# Fitting an antibody to the surface of ThiS

The site on ThiS, a bacterial sulfur carrier protein, posed a mixed chemical problem. Glutamates and isoleucines lay along a strand with exposed backbone, beside a helix and loop bearing aromatic rings and lysines. An antibody had to cover the oily parts while leaving the charged and polar groups with partners, whether protein or water.

The target sequence was: MQVQVNSEKIEIEEGLTIDKFFFSYANKEARGVALAVNDSVVSRKDWAQTVLHENDRILIITATQGG

The starting antibody Fv was: VH: QVQLVQSGAEVKKPGASVKVSCKASGYTFTDYILNWVRQATGQGLEWMGGMNLEYGYTGYAQKFQGRVTMTTNTAISTAYMELSSLRSEDTAVYYCVRIYQFFDGDPFPTKVEPWGQGTLVTVSS VL: QSVLTQPPSASGTPGQRVTISCSGSSSKIANYLISWYQQLPGTAPKLLIYSNNNRPSGVPDRFSGSKSGTSASLAIGGLQSEDEADYYCAAILFSEVNYQVFGGGTRLTVL

Predicted starting complex, target first:
Amino acid sequence: MQVQVNSEKIEIEEGLTIDKFFFSYANKEARGVALAVNDSVVSRKDWAQTVLHENDRILIITATQGG
Amino acid sequence: QVQLVQSGAEVKKPGASVKVSCKASGYTFTDYILNWVRQATGQGLEWMGGMNLEYGYTGYAQKFQGRVTMTTNTAISTAYMELSSLRSEDTAVYYCVRIYQFFDGDPFPTKVEPWGQGTLVTVSS
Amino acid sequence: QSVLTQPPSASGTPGQRVTISCSGSSSKIANYLISWYQQLPGTAPKLLIYSNNNRPSGVPDRFSGSKSGTSASLAIGGLQSEDEADYYCAAILFSEVNYQVFGGGTRLTVL
């Protein structure tokens, strides 16, 4: 299924939860990350229960934005 | 240093099995996805399967489904790929690789994608 | 069988700019992130480009990637003799494991 991550459209497997998607897309070492789906921030404690859907808009923001 | 060190070359007969090991060092083994890729002599790269070590999932390419098994021993940071019912066309170099994926704005821009040195498996009668 | 099609060979002279194409056979390929690998003879592949157009640390800036629609390109500017190698594109489907598809590879000869 297609989703948008920041400015890129990407293909992901159907039925992924946010935690599994994030581990696949980035690695577990990515720290200081805020994540929103369709303009709503999803706290990290809710990632495992939040399923992604076709055309979801995912925004990933790091706290350490350099250059 | 982040390293993946594989077991040595093997010679097998058709119908046998081979188990290739891949020992990781220099990073937290379960924090990353590990893939297995093979390459027959003079041929291209072929994805065999992947291992999600955090959640304990494996996924195999359809071509290898039923013949391949990927396992781990997390106590020694080692992954294994076992391929059964070997044929001459399974003669290849087998690589383990820790896959490198970044999103825009990743704070660790110096990350590398380590590949194992490769394990030659020769299947001949 | 390859979902990603590359020319089997390419060539150039030192200092020239060379482009290697990678095209998908499906419209869904437009949504895949493309990686590029360099493989020198007798060695494991090395990641050159990830996520269509990004270079890992240590890769010279004369290597660049781009993607438009269902086609991706690797460009090598200022061609050097040590660039003679095989080059592979790869597409990634994000899943519980990272699922990959490799192109057939392009052998670059430096004349």
């Amino acid at each position: 299924m297609q989703v948008q991550v920041n400015s890129e459209k990407i293909e992901i497997e159907e039925g992924l939860t946010i935690d599994k998607f994030f581990f696949s897309y980035a690695n577990k070492e990515a720290r200081g990350v805020a994540l929103a789906v369709n303009d709503s921030v999803v706290s990290r404690k809710d990632w495992a229960q939040t399923v992604l859907h076709e055309n979801d808009r995912i925004l990933i923001i790091t706290a350490t934005q350099g250059g | 240093q982040v390293q993946l060190v594989q077991s040595g070359a093997e010679v097998k007969k058709p119908g046998a099995s081979v188990k290739v090991s891949c020992k990781a060092s220099g990073y937290t083994f379960t924090d990353y996805i590990l893939n297995w890729v093979r390459q027959a002599t003079g041929q291209g790269l072929e994805w065999m399967g992947g291992m999600n070590l955090e959640y304990g999932y494996t996924g195999y390419a359809q071509k290898f489904q039923g013949r391949v098994t990927m396992t781990t021993n997390t106590a020694i940071s080692t992954a294994y790929m076992e391929l059964s019912s070997l044929r001459s066309e399974d003669t290849a170099v087998y690589y383990c690789v820790r896959i490198y994926q970044f999103f825009d704005g990743d704070p660790f821009p110096t990350k590398v994608e380590p590949w194992g040195q490769g394990t030659l498996v020769t299947v001949s009668s | 069988q390859s979902v990603l099609t590359q020319p089997p060979s390419a060539s150039g002279t030192p200092g020239q700019r060379v482009t290697i194409s990678c095209s998908g056979s499906s419209s869904k390929i437009a949504n895949y992130l493309i990686s590029w690998y360099q493989q020198l003879p007798g060695t494991a592949p090395k990641l050159l480009i990830y996520s269509n157009n990004n270079r890992p640390s240590g890769v010279p800036d004369r290597f660049s990637g781009s993607k438009s629609g269902t086609s991706a390109s690797l460009a090598i500017g200022g061609l050097q003799s040590e660039d003679e190698a095989d080059y592979y594109c790869a597409a990634i489907l994000f899943s519980e494991v990272n699922y990959q598809v490799f192109g057939g590879g392009t052998r670059l000869t430096v004349l």

Residues are numbered sequentially along each chain, not by an antibody convention. All structures and binding effects described here were computed rather than measured. Each mutant was made from the baseline, meaning the best design so far, and compared with it.

Mutant 1 was heavy-chain D104M + light-chain F94D. The aspartate had only grazed target N6, while the phenylalanine had rested against target I10, S24 and Y25 and paired its backbone with target E11 and E13. Predicted affinity decreased sharply, and no reliable pose emerged. Putting a charge against a largely oily patch was a plausible cause, though the two edits could not be separated.

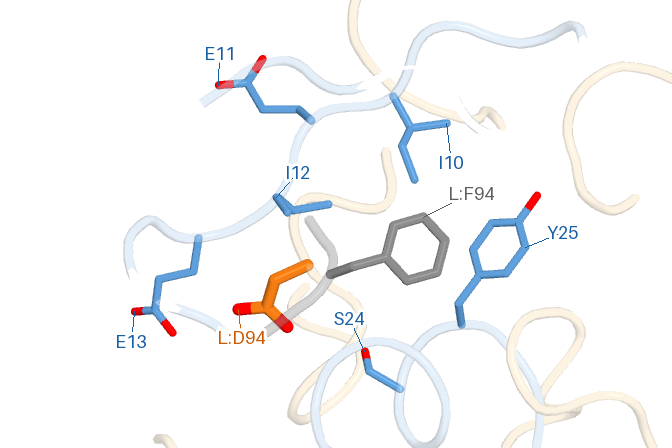
Light-chain F94D is laid onto the earlier design's pose, with the old side chain gray, the new one orange, and target residues including I10, S24 and Y25 blue. In every panel, a dashed line is a polar contact in that particular model; only those that persist from model to model count as bonds in the text.

Mutant 2 combined heavy-chain Y32K + light-chain N31I. The tyrosine had touched target N27 and hydrogen-bonded to target E29. The asparagine had hydrogen-bonded to target Q2 and, backbone to backbone, to target E11. The pair was computed to be unfavorable, and its placement on ThiS was uncertain. Either edit may have cost a useful polar contact.

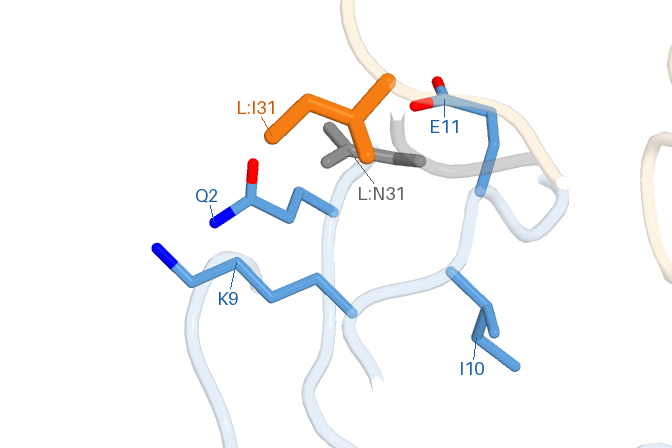
Light-chain N31I is shown with target Q2, K9, I10 and E11.

Mutant 3 carried heavy-chain Y32R + light-chain F94Y, changing the tyrosine beside target E29 and the ring against target I10 and Y25. It came out behind in the prediction. There was no dependable structure to inspect, but the added hydroxyl may have fitted poorly, or arginine may have failed to replace the tyrosine's packing.

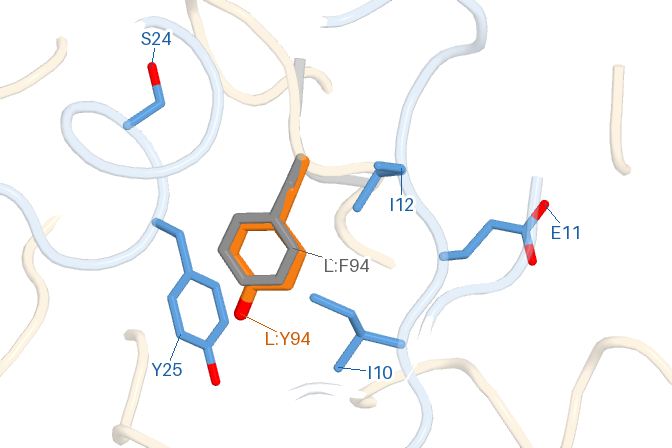
Light-chain F94Y is shown among target I10, E11, I12, S24 and Y25.

Mutant 4 was heavy-chain Y32R + light-chain I92A. The tyrosine had contacted target N27 and E29, whereas the isoleucine had scarcely reached target E11. Predicted affinity decreased, again without a clear binding geometry. A positive charge near target E29 looked reasonable on paper, yet none of the mutants offering one from heavy-chain position 32 had benefited overall.

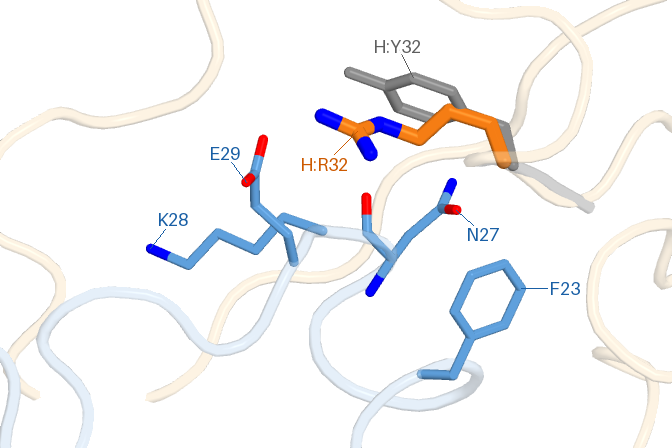
Heavy-chain Y32R is shown with target F23, N27, K28 and E29.

Mutant 5 introduced heavy-chain F108D + light-chain F94K. The first ring had made no lasting target contact, and the second had covered target I10, S24 and Y25. The combination was computed to be strongly unfavorable and could not be placed reliably. Both charges had now fared badly at light-chain position 94, suggesting a need for nonpolar contact, although each came with another edit.

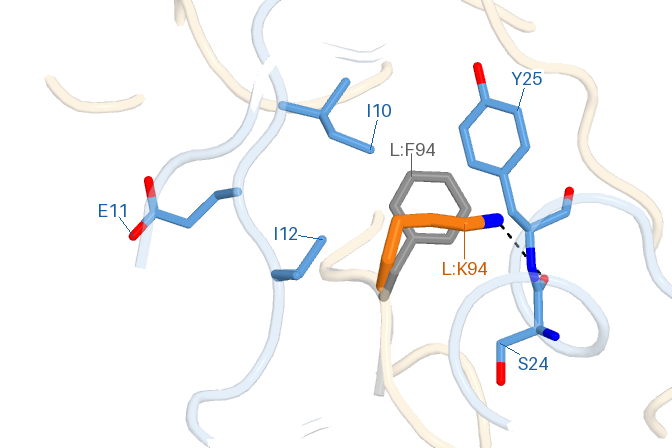
Light-chain F94K is shown with target I10, E11, I12, S24 and Y25.

Mutant 6 made two edits in the CDR-H3 loop, heavy-chain Q101N + F108L. The glutamine had brushed target Y25, A26 and N27, and the phenylalanine had no regular partner on ThiS. Predicted affinity increased, and this became the baseline. Heavy-chain N101 settled against target A26 and hydrogen-bonded to its backbone, while neighboring heavy-chain F102 gained packing and a backbone hydrogen bond with target Y25. Heavy-chain L108 stayed out of steady contact, and heavy-chain Y55 lost its bond to target D19. The shorter amide may have seated the loop closer to the helix, possibly with indirect help from the leucine.

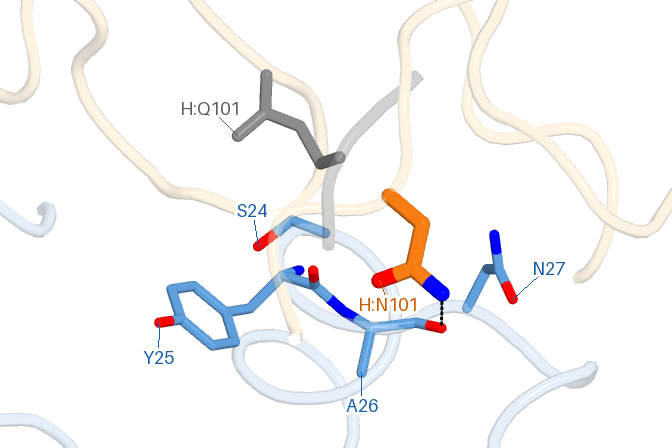
Heavy-chain Q101N is shown beside target S24, Y25, A26 and N27.

Mutant 7 added heavy-chain Y100R + G105N. The tyrosine had lacked a consistent target contact, and the glycine by then only skimmed target T62. This mutant came out far ahead in the prediction, and both edits were kept. The arginine just reached target N27 and the asparagine held no steady contact, so the contacts did not explain the gain. A change in the loop's preferred shape was one possibility.

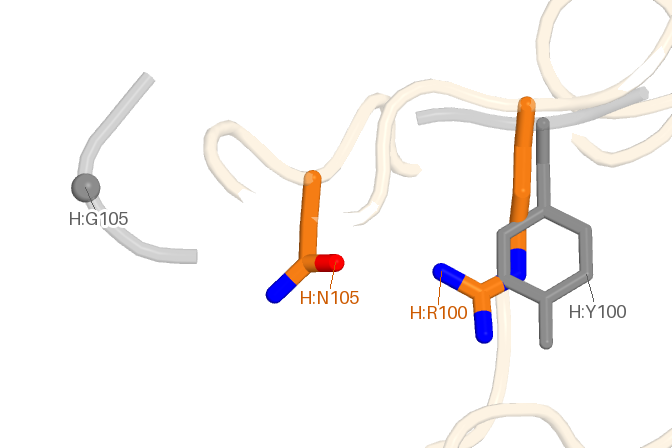
Heavy-chain Y100R + G105N are shown with the old binder laid onto the new pose and no target residue close enough to draw.

Mutant 8 was heavy-chain I99V + light-chain E96G. The isoleucine had no persistent target contact. The glutamate, originally salt-bridged to target K20, sat near the like charge of target E13 in this baseline. Predicted affinity decreased greatly. The valine's backbone bonded to target N27, but the glycine hardly met target K20 and S24, and light-chain S95 lost hydrogen bonds to target E13 and S24. Glycine may have loosened CDR-L3 enough to outweigh any relief from repulsion.

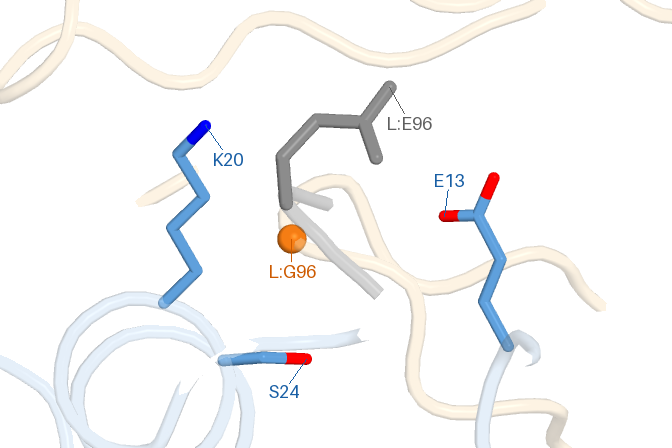
Light-chain E96G is shown with target E13, K20 and S24.

Mutant 9 paired heavy-chain D106T + light-chain E96G, replacing an aspartate without a steady target partner and the same glutamate near target E13. It was computed to be unfavorable. The threonine met target A30, heavy-chain Y55 gained contact with target D19 and K20, and heavy-chain N101 bonded to target N27. However, light-chain S95 again lost its bond to target E13, consistent with glycine unsettling its neighbor.

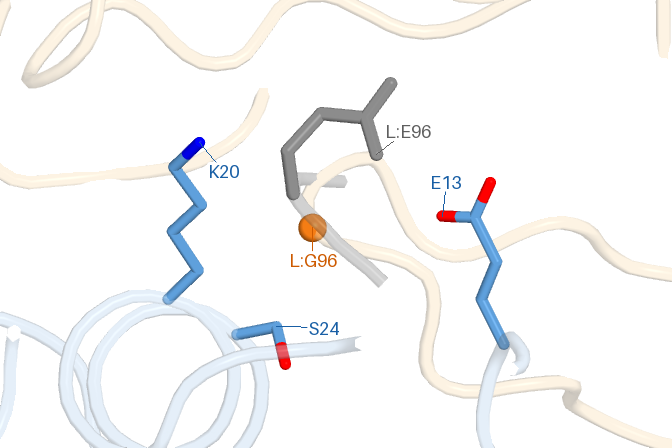
Target E13, K20 and S24 are drawn around light-chain E96G.

Mutant 10 carried heavy-chain N105G + light-chain N98T. The heavy-chain asparagine had made no sustained target contact, while the light-chain one had bonded to the backbone of target S24. The prediction put this mutant far behind. Yet the threonine made additional hydrogen bonds to target S24, and light-chain E96 regained its salt bridge with target K20. Together with mutant 7, this suggested that heavy-chain N105 mattered indirectly, though neither mutant isolated it.

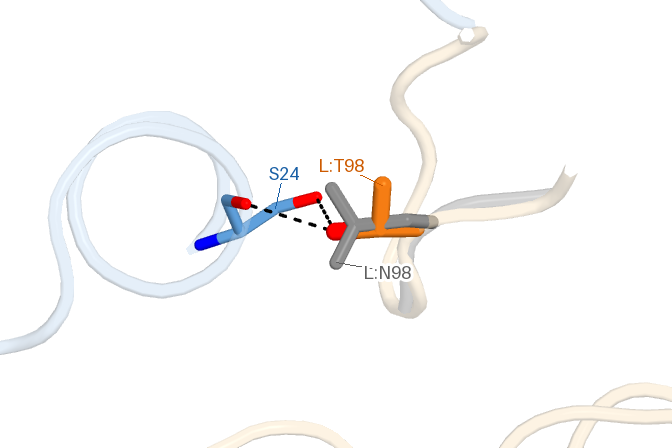
Light-chain N98T is shown next to target S24.

Mutant 11 was heavy-chain Y57W + light-chain L93K. The tyrosine had leaned on target K20, and the leucine on target E11 and I12. Predicted affinity increased, making this the baseline. The larger tryptophan ring spanned target K20 and F23. The lysine kept the leucine's contacts and added a salt bridge to target E13, and light-chain E96 no longer crowded that charge. Broader packing, better charge pairing or both probably outweighed two lost contacts, light-chain F94 with target I12 and the hydrogen bond from light-chain S95 to target E13.

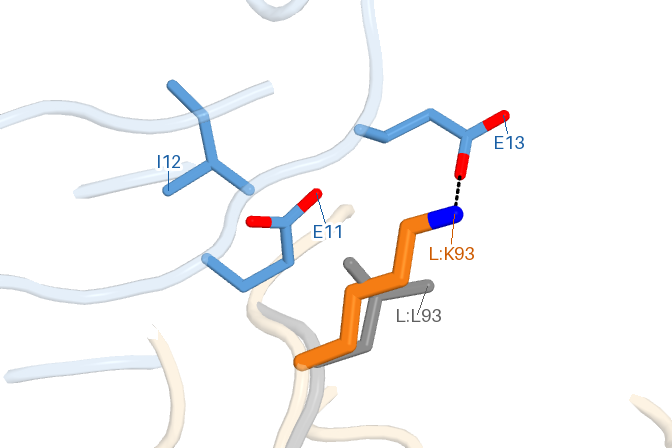
Light-chain L93K is shown alongside target E11, I12 and E13.

Mutant 12 combined heavy-chain Y55I + light-chain I92K. The tyrosine had lain against target F23, and the isoleucine had made glancing contact with target E11. These edits were computed to be highly unfavorable, leaving no trustworthy pose. Losing the contact between aromatic rings could have hurt, as could placing a charge where isoleucine may have supported CDR-L3.

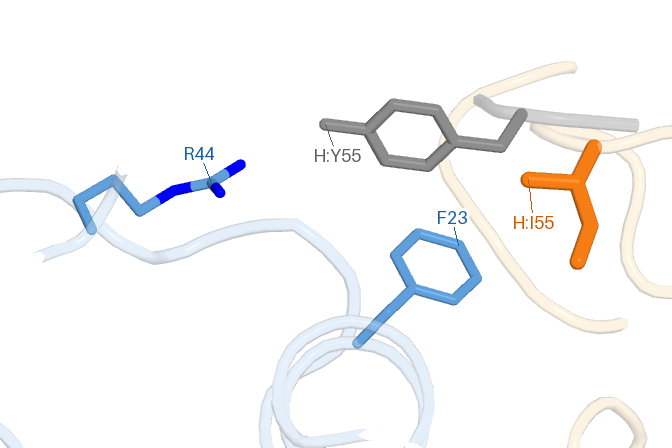
Heavy-chain Y55I is shown with target F23 and R44.

Mutant 13 introduced heavy-chain Y32N + light-chain F94V. The tyrosine by then only grazed target N27, while the phenylalanine still covered target I10, S24 and Y25. Predicted affinity decreased steeply. The asparagine found no steady partner. Valine preserved the backbone pairing with the target strand but packed against target I12, F21 and Y25. Despite some new contacts elsewhere, heavy-chain E54 lost its salt bridge to target K28, and heavy-chain N101 its bond to target A26. The smaller side chains may have shifted how the whole antibody sat.

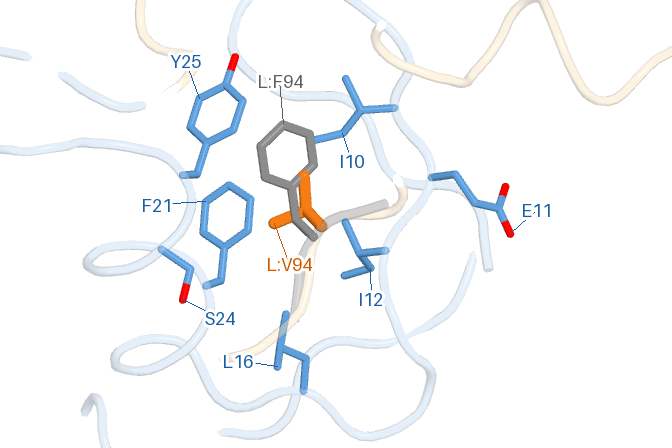
Light-chain F94V is shown among target residues including I10, I12, F21, S24 and Y25.

Mutant 14 was heavy-chain I33F + light-chain I92L. The first isoleucine had rested on target S24, and the second lay at the fringe of target E11. The pair came out far behind in the prediction. The leucine's contact remained marginal, while the new ring reached target S24, Y25 and N27. Hydrogen bonds appeared nearby, but the salt bridge from heavy-chain E54 to target K28 disappeared. Extra bulk may have displaced that edge of the interface, or leucine may have altered the light-chain loop's support.

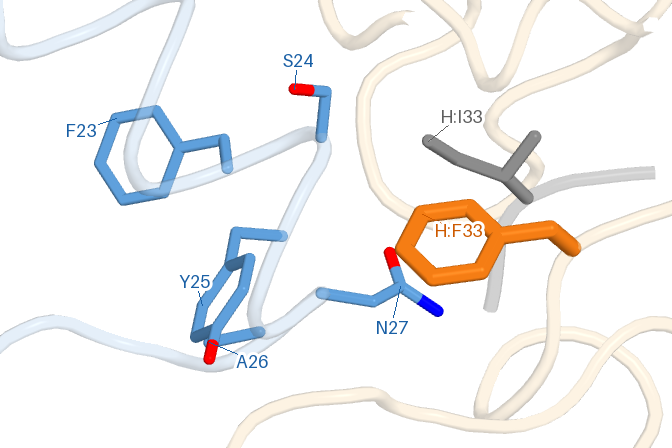
Heavy-chain I33F is shown with target F23 through N27.

Mutant 15 carried heavy-chain R100K + F103P. The arginine had lightly touched target N27, and the phenylalanine had nestled among target Y25, A26, I60 and I61. A large decrease in predicted affinity followed. Neither new residue kept a steady target contact, and light-chain L33 lost touch with target E8. Removing the ring probably uncovered a hydrophobic patch, although proline's backbone restriction or the lysine could also have reshaped the loop.

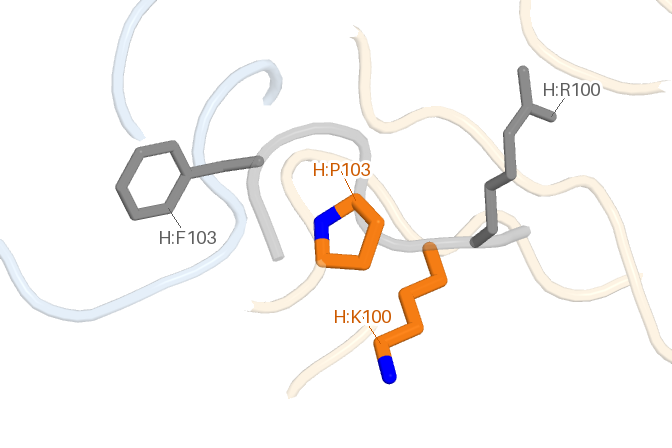
Heavy-chain R100K + F103P are shown with the old binder laid onto the new pose and no target residue near enough to draw.

The best design was mutant 11, which came out far ahead of the start in the prediction and had a confidently modelled interface. It carried heavy-chain Y57W + Y100R + Q101N + G105N + F108L and light-chain L93K.

Its sequence was: VH: QVQLVQSGAEVKKPGASVKVSCKASGYTFTDYILNWVRQATGQGLEWMGGMNLEYGWTGYAQKFQGRVTMTTNTAISTAYMELSSLRSEDTAVYYCVRIRNFFDNDPLPTKVEPWGQGTLVTVSS VL: QSVLTQPPSASGTPGQRVTISCSGSSSKIANYLISWYQQLPGTAPKLLIYSNNNRPSGVPDRFSGSKSGTSASLAIGGLQSEDEADYYCAAIKFSEVNYQVFGGGTRLTVL

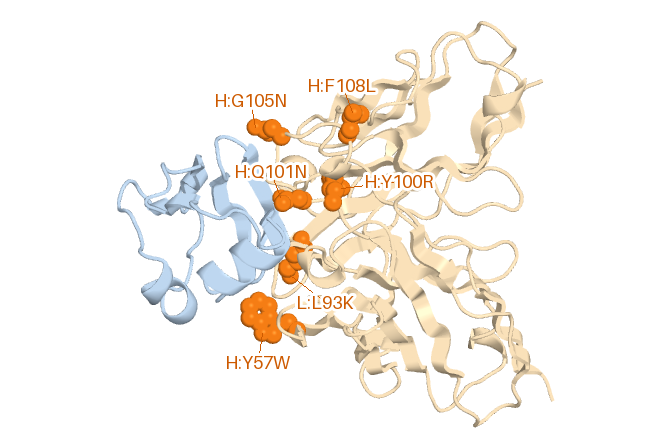
The whole final complex is shown with ThiS pale blue, the antibody pale orange and the side chains that differ from the start as orange spheres.

Against ThiS, the predictions favored aromatic side chains over the nonpolar patches: light-chain F94 on target I10 and Y25, heavy-chain F103 on target Y25, A26, I60 and I61, and heavy-chain Y55 and W57 around target F23. They also favored hydrogen bonds to the target's backbone, from light-chain N31 and F94 along the strand, and from heavy-chain F102 and the short amide N101 at the end of the helix. Complementary charges completed the interface, with light-chain K93 at target E13 and heavy-chain E54 at target K28. Heavy-chain R100 and N105 were favored as a pair despite making little contact.

The predictions disfavored mutants that replaced light-chain F94 or heavy-chain Y32, Y55 or F103, enlarged heavy-chain I33, changed light-chain I92, or put glycine at light-chain position 96 or heavy-chain position 105. Because the edits came in pairs, each of these warnings remained an inference. Several losing mutants gained contacts, so the predictions appeared to reward additions only when the rings and the loops holding them stayed well seated.